# A helical minibinder at the loops of an Ap4A hydrolase

A histidine in a surface loop marked this site on the diadenosine tetraphosphate (Ap4A) HIT family hydrolase from Cupriavidus. Its ring offered both a flat face for packing and nitrogens for hydrogen bonding.

Target sequence: MDSFDASDQDCIFCQVVRGTAPCHTIWEDAHHVAFLSIYAYTPGFAVLVTKAHYRSNLAELDAVVMDRMMEATKVVRRMLDRIFRDVGRTGCDMGGFGVDHAHVKFYVEHGCAGAH

Starting minibinder, 93 residues: MKKNIKNIIKLPIKEFKKIKDPEKAKIQIKYILNNLITVKYLIGYADLEKDKELKKLLKKALKKAKKAIKKFGIDYDEFKDSFEEIESFIKSN

The two are predicted to dock like this:
Amino acid sequence: MDSFDASDQDCIFCQVVRGTAPCHTIWEDAHHVAFLSIYAYTPGFAVLVTKAHYRSNLAELDAVVMDRMMEATKVVRRMLDRIFRDVGRTGCDMGGFGVDHAHVKFYVEHGCAGAH
Amino acid sequence: MKKNIKNIIKLPIKEFKKIKDPEKAKIQIKYILNNLITVKYLIGYADLEKDKELKKLLKKALKKAKKAIKKFGIDYDEFKDSFEEIESFIKSN
């Protein structure tokens, strides 16, 4: 079953939000969940997803959805920066590849001087 | 935060049992260990370094990781630094 043309029940991020798939939740607000990736190629690799099922191309989000997602992105990035403050600096990837559900990926670039 | 950290540790314990493909076992173990290292930092961030329950859960997760490494015939030394980092944290205080 194609994940995108199927119901929300076939989307893995929707399953995570609904609680029917296990995840490593680190942060949540009214509209978003952030969790550690199961593909953690380095410590701190995390994903922020919207609770509602929007398409993964963030350029297509309406202004209200985009605004609150970017505020949540700031919060999660700062949280990861504090968690890893002496180890590295957190970057964000908004490419939207993989699961077709609005998300931001976070990676901690280890060995970078200076948390900001 | 403690409840979230407990759940993050418990999921890796189950994830080690789900590793089936010998060709992918090494990378899957690496990912799970990286998430346990993240848990170490989360515990510090939450000021829970002295919490014995969380450290007991981490110790259980490391035992499962060693079992998975042995099951797939992987050289423990490939993960030595990850184990030492988490074990040193468990023993601290």

Every structure here was predicted, and every verdict on binding was computed from those structures rather than measured.

Binder helix 1 surrounded that histidine, H24, while helix 2 followed target residues L36 to G44 and continued to the target helix bearing I83 and F84. Each step mutated the best design so far, the incumbent, and was compared with it.

## Helix 2 and the central loop

Step 1 made I37->A in binder helix 2, where the isoleucine had rested on target P43. The modelled interaction became much weaker. Alanine still reached P43 but probably covered less of its nonpolar ring. Elsewhere, binder Y41 gained target I83 and binder Y31 lost target I38.

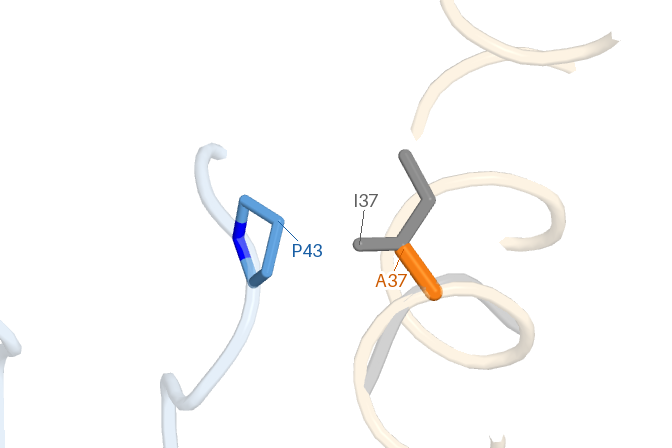
I37->A beside target P43, with the old side chain in gray, the new one in orange and the target in blue. Here and below, any dashes link polar atoms that lie close in one sampled model; the text counts only contacts that most of the models share.

In step 2, Y31->M replaced a helix 2 tyrosine that lay against target I38, Y39, A40 and Y41. The variant underperformed in silico. Methionine kept these partners except I38 and formed a main-chain hydrogen bond with A40. Helix 1 picked up target I38 and Y39, but contacts with target C23, L36 and M79 lapsed. A flexible chain may have seated the binder less well than the rigid ring.

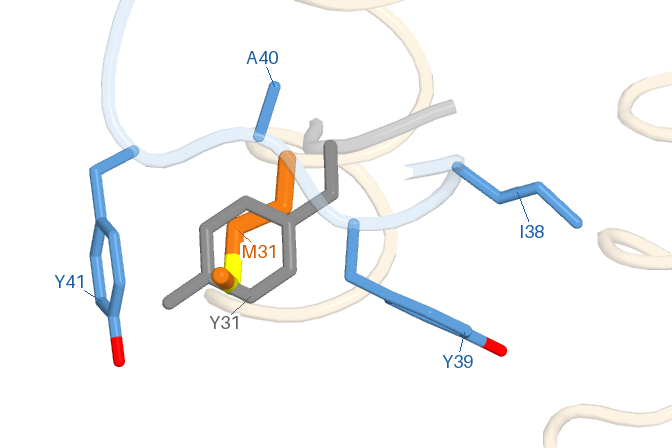
Y31->M with target I38, Y39, A40 and Y41.

## Helix 1 and the adjoining loop contacts

Step 3 combined N4->E/I8->A/L11->M in helix 1. Binder N4 had grazed target T25, I8 had leaned on H24, and L11 had covered P22, C23 and H24. The combination was predicted to bind worse. The glutamate only brushed H24, the alanine stayed against it, and the methionine added target I38, which binder Y31 lost. Thinner packing around the histidine was one possible cause, though no mutation was tested separately.

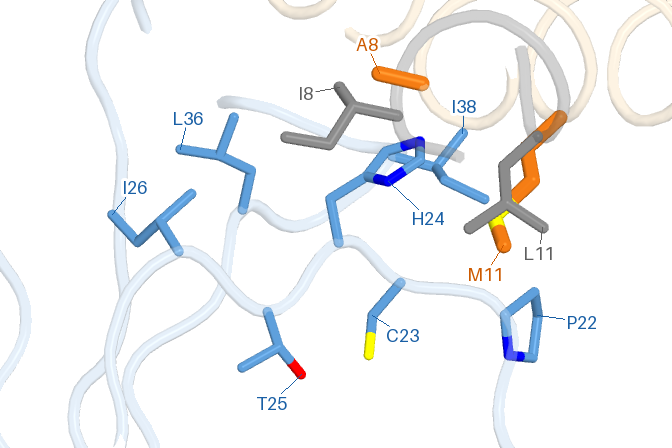
L11->M and I8->A with target residues including P22, C23, H24 and I38.

Step 4, L11->E/Y31->L/N34->L, changed the same leucine, the tyrosine on the central loop and a helix 2 asparagine. Binder N34 had hydrogen-bonded to the backbone of target A40 and Y41 while nestling against A40, T42 and P43. The modelled interface deteriorated sharply, and no reliable placement emerged. Leucine cannot supply the amide's hydrogen bonds, but the new charge or the missing ring could also have contributed.

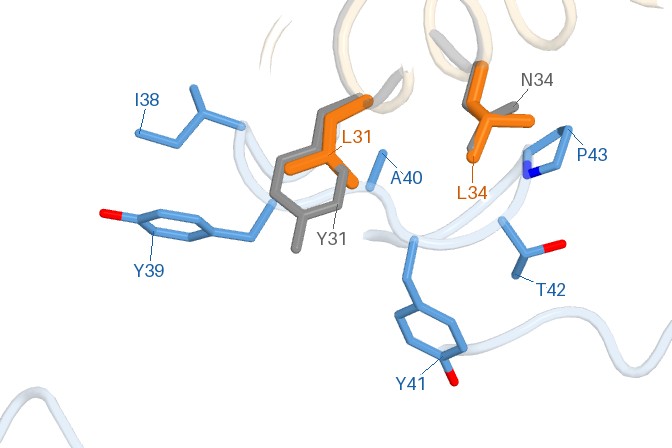
N34->L and Y31->L, overlaid on the earlier pose, with target I38 through P43.

The mutation in step 5, F16->L, altered a helix 1 residue with no lasting target contact. By the model, this variant was less likely to bind. Leucine also stayed clear of the target, yet binder L11 lost target P22 and C23, and binder Y31 lost target I38, whose backbone gained a hydrogen bond from binder N35. The phenylalanine may have helped position the helices from within.

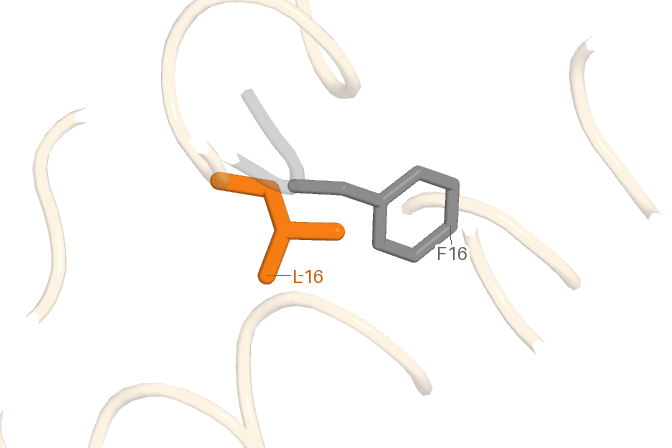
F16->L, with the old binder overlaid on the new pose and no target residue near enough to draw.

Step 6 brought M1->Y/N34->E/I37->L. The binder's terminal methionine had skimmed target I26 and M79, N34 had bonded to the loop backbone, and I37 had met P43. The variant underperformed badly in silico and could not be placed with confidence. Glutamate is longer than asparagine and lacks its hydrogen-bond donor, a plausible mismatch for the loop, although its effect was not isolated.

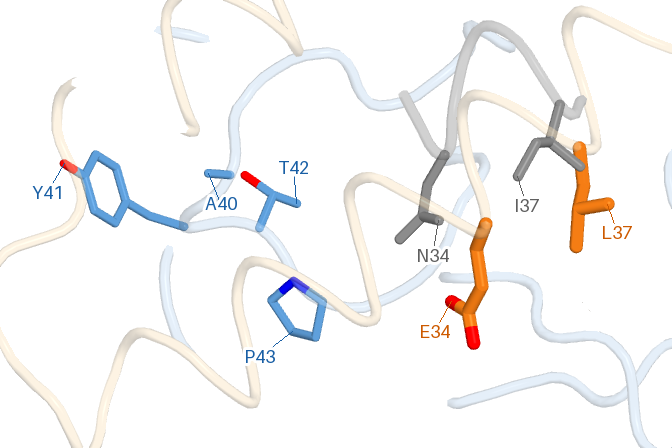
N34->E and I37->L with target A40, Y41, T42 and P43.

Step 7 made N4->Y in helix 1, where asparagine had only just reached target T25. This design was predicted to bind better and became the incumbent. Tyrosine lay against target T25 and I26, and binder Y41 added target I83. The larger ring probably bridged a gap, extending the interface onto the target's strand.

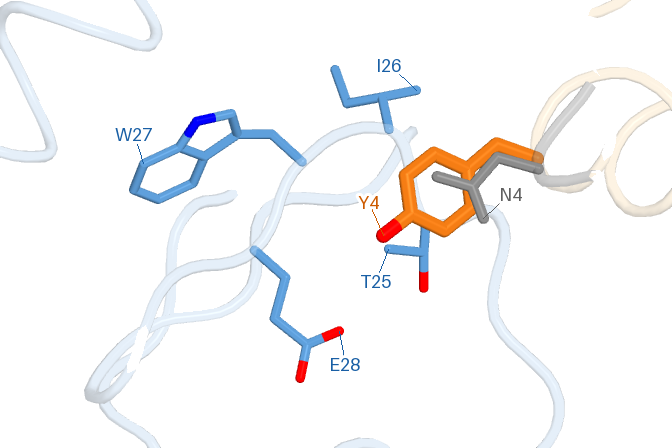
N4->Y beside target T25, I26, W27 and E28.

## The outer surface and the interface margins

In step 8, K18->A shortened a helix 1 lysine that had no regular partner on the target. Predicted binding was about the same, and the mutation was not kept. Alanine found no partner either. A hydrogen bond between binder E15 and target H24, also seen in the starting design, reappeared without evident benefit.

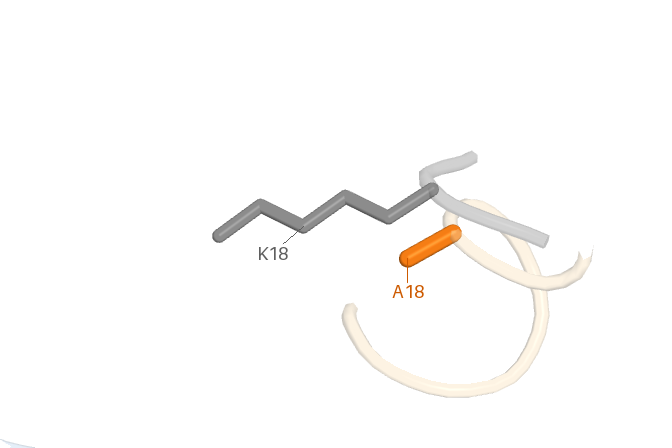
K18->A, with no target residue close enough to show.

Step 9 placed E87->Y on binder helix 4, away from the interface. The modelled interaction was essentially unchanged, so the incumbent stayed. Tyrosine likewise made no steady contact, which probably explained the indifference.

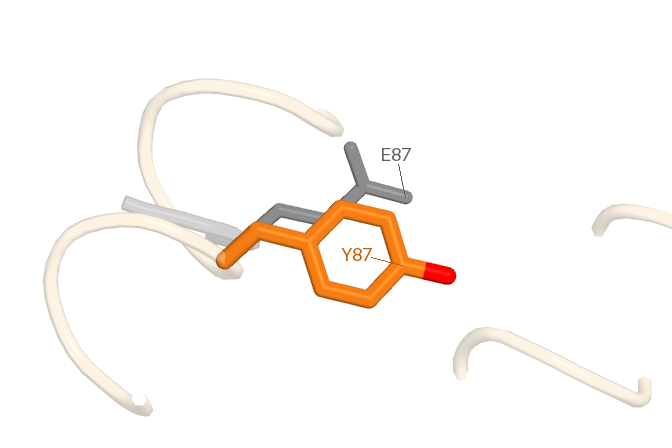
E87->Y, with no target residue within drawing range.

Step 10 joined M1->V/Y31->M/Y41->Q. Binder M1 had brushed target I26 and M79, Y31 had spanned the central loop, and binder Y41 had sat on target I83, F84 and V87. The model rated this variant far less likely to bind and gave it no dependable pose. Y31->M had already been unfavorable alone, and a polar glutamine facing a hydrophobic patch may have compounded the loss.

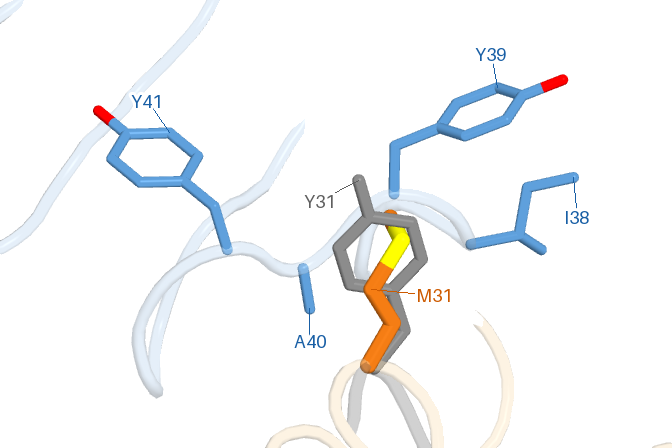
Y31->M, overlaid on the earlier pose, with target I38, Y39, A40 and Y41.

Step 11 made P12->S/E23->K/E87->Y in binder helices 1, 2 and 4. The proline had lightly touched target H24, and neither glutamate had engaged the target. The variant outperformed the incumbent in silico by a wide margin, and all three mutations were carried forward alongside Y4. None of the new residues held a steady contact, although binder E15 regained its hydrogen bond to H24. The contacts did not explain the gain, since that bond had also returned in step 8. Removing proline may have regularized helix 1, or the charge changes may have helped. E87->Y alone had made little difference.

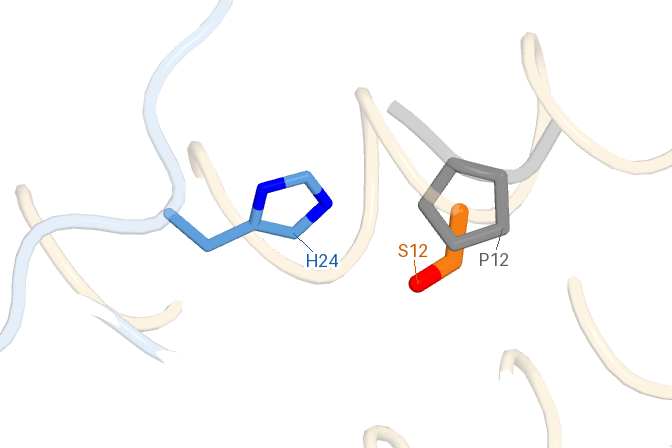
P12->S near target H24.

## The hydrophobic patch

In step 12, Y41->F removed the hydroxyl from the binder ring lying on target I83, F84 and V87. The modelled interface held about level, and tyrosine was retained. Phenylalanine met the same residues, suggesting that the ring did the work on this nonpolar surface.

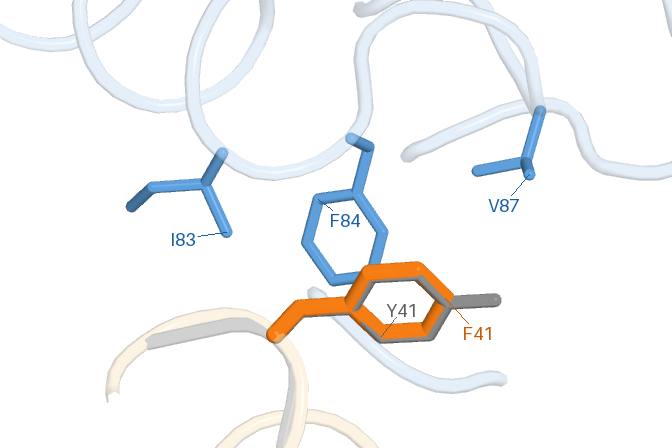
Binder Y41->F against target I83, F84 and V87.

Step 13, T38->V, removed another helix 2 hydroxyl. The threonine had fitted against target L36 and F84 and hydrogen-bonded to the backbone of G44. The modelled interaction weakened. Valine, nearly identical in shape, preserved the packing and added target P43 but lost the hydrogen bond. The extra nonpolar contact apparently could not compensate for depriving a backbone group of its partner.

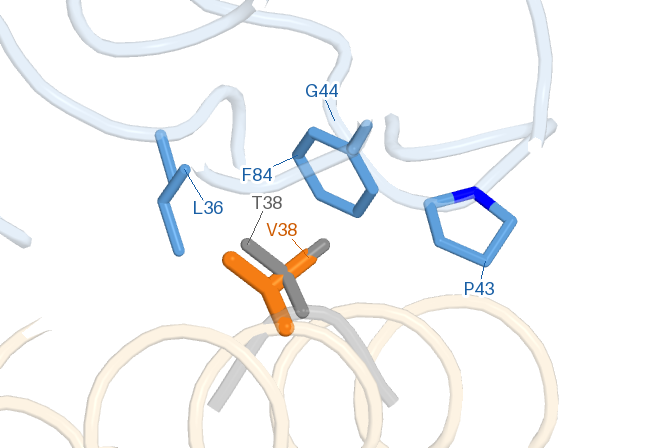
T38->V among target L36, P43, G44 and F84.

## From the histidine to the loop backbone

Step 14 reversed a charge with E15->R, at the helix 1 residue bonded to target H24. The variant performed comparably in silico and was not adopted. Arginine turned instead to target I38, lying against it and hydrogen-bonding to its backbone. One polar link seemed able to stand in for the other.

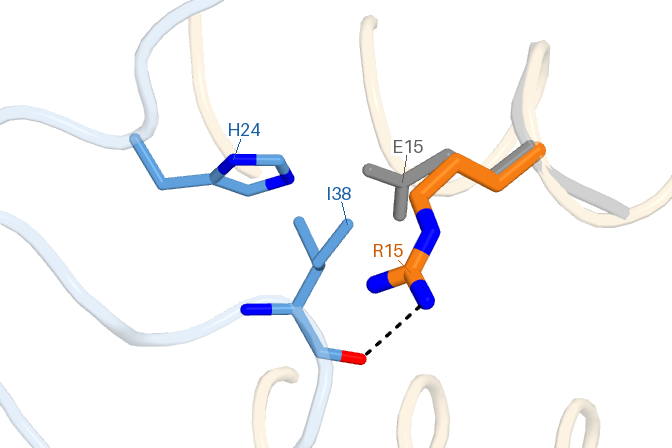
E15->R with target H24 and I38.

In step 15, N35->W enlarged a helix 2 residue that had touched target L36 and bonded to the backbone of S37. The design was predicted to bind far worse. The new residue retained those interactions and reached target H24 and I38, but binder E15 lost its bond to H24 and binder Y31 lost I38. The bulky indole probably crowded its neighbors away from their partners.

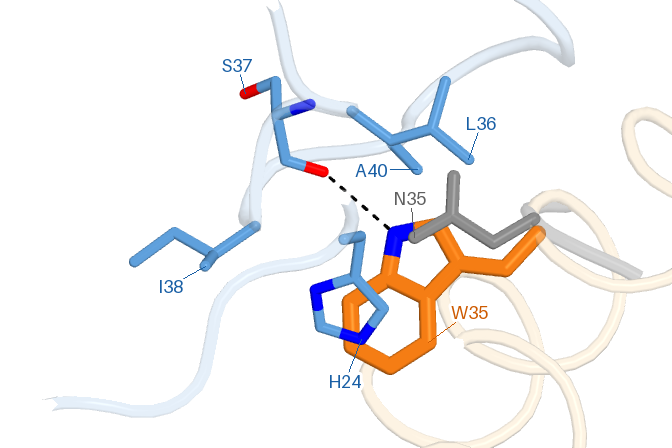
N35->W with target H24, L36, S37, I38 and A40.

Step 16 combined M1->K/E15->Y/N34->L, changing the binder's faint terminal contact, its link to target H24 and its hold on the loop backbone. The modelled interface deteriorated greatly. Lysine made no lasting contact, tyrosine rested on target H24 and I38, and leucine touched target Y41 and P43 without the former hydrogen bonds. Binder Y41 also lost target I83. The missing backbone bonds were a likely cause, though N34 was never mutated alone.

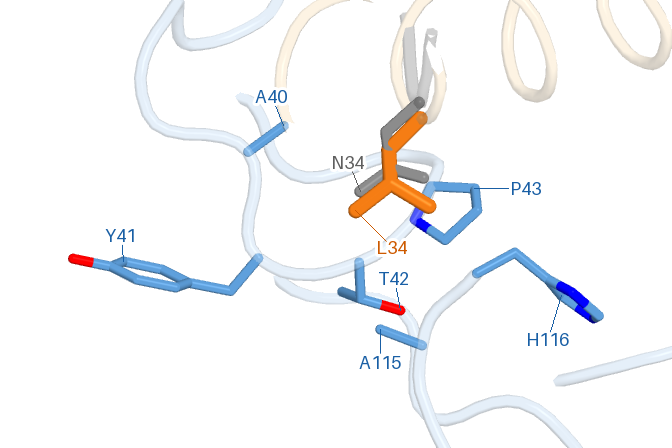
N34->L with target residues including A40, Y41, T42 and P43.

Step 17 made K30->N/Y31->V/I37->V along helix 2. The lysine had skirted target A40 and Y41, the tyrosine had covered target I38 through Y41, and the isoleucine had met P43. The variant was less likely to bind, by the model. The new asparagine only grazed target Y41, binder V31 no longer reached that residue, and binder V37 kept P43. Binder N34 also lost its packing against target A40. Together, the shorter side chains probably enclosed the loop less snugly.

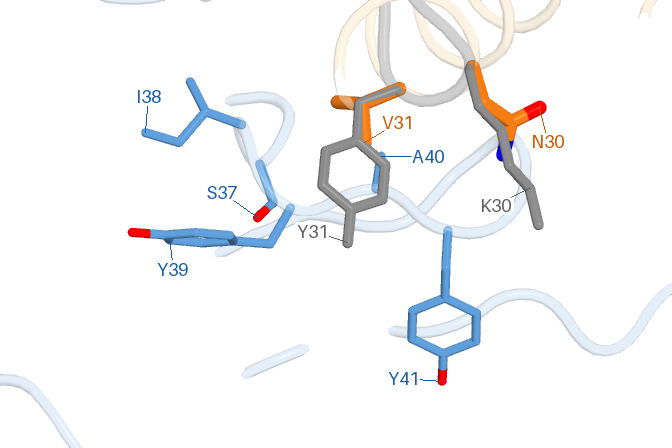
Y31->V and K30->N with target S37 through Y41.

## What the site asked of a binder

The best design came from step 11, carried N4->Y/P12->S/E23->K/E87->Y and was predicted to bind far better than the start. Its confidently modelled interface preserved the helix 2 contacts and included a hydrogen bond from binder N7 to the backbone of target C23.

Final sequence: MKKYIKNIIKLSIKEFKKIKDPKKAKIQIKYILNNLITVKYLIGYADLEKDKELKKLLKKALKKAKKAIKKFGIDYDEFKDSFEEIYSFIKSN

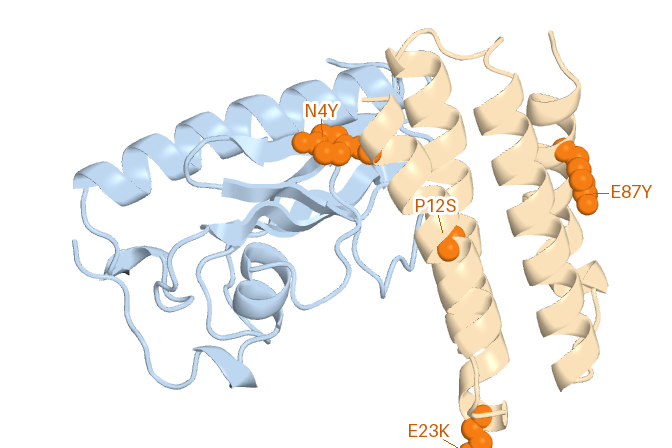
The final complex, with the target in pale blue, the binder in pale orange and the side chains changed from the start as orange spheres.

The predictions favored compact polar side chains facing the target's loop backbone: binder N34 at A40 and Y41, N35 at S37, and T38 at G44. The evidence for a hydrogen bond was cleanest at T38. Around these, they favored substantial packing groups, with tyrosine at binder position 31, isoleucine at 37, and either tyrosine or phenylalanine at 41. Binder L42 and Y45 covered the target helix but went untested.

On helix 1, the preferred design had tyrosine at position 4 reaching target T25 and I26, aliphatic I8 and L11 against the histidine, and F16 off the interface. Position 15 accepted glutamate or arginine, and binder S12, K23 and Y87 were favored as a set. The predictions argued against trading backbone hydrogen bonds for nonpolar contact, trimming the side chains that covered the central loop, or putting a residue as large as tryptophan at binder position 35.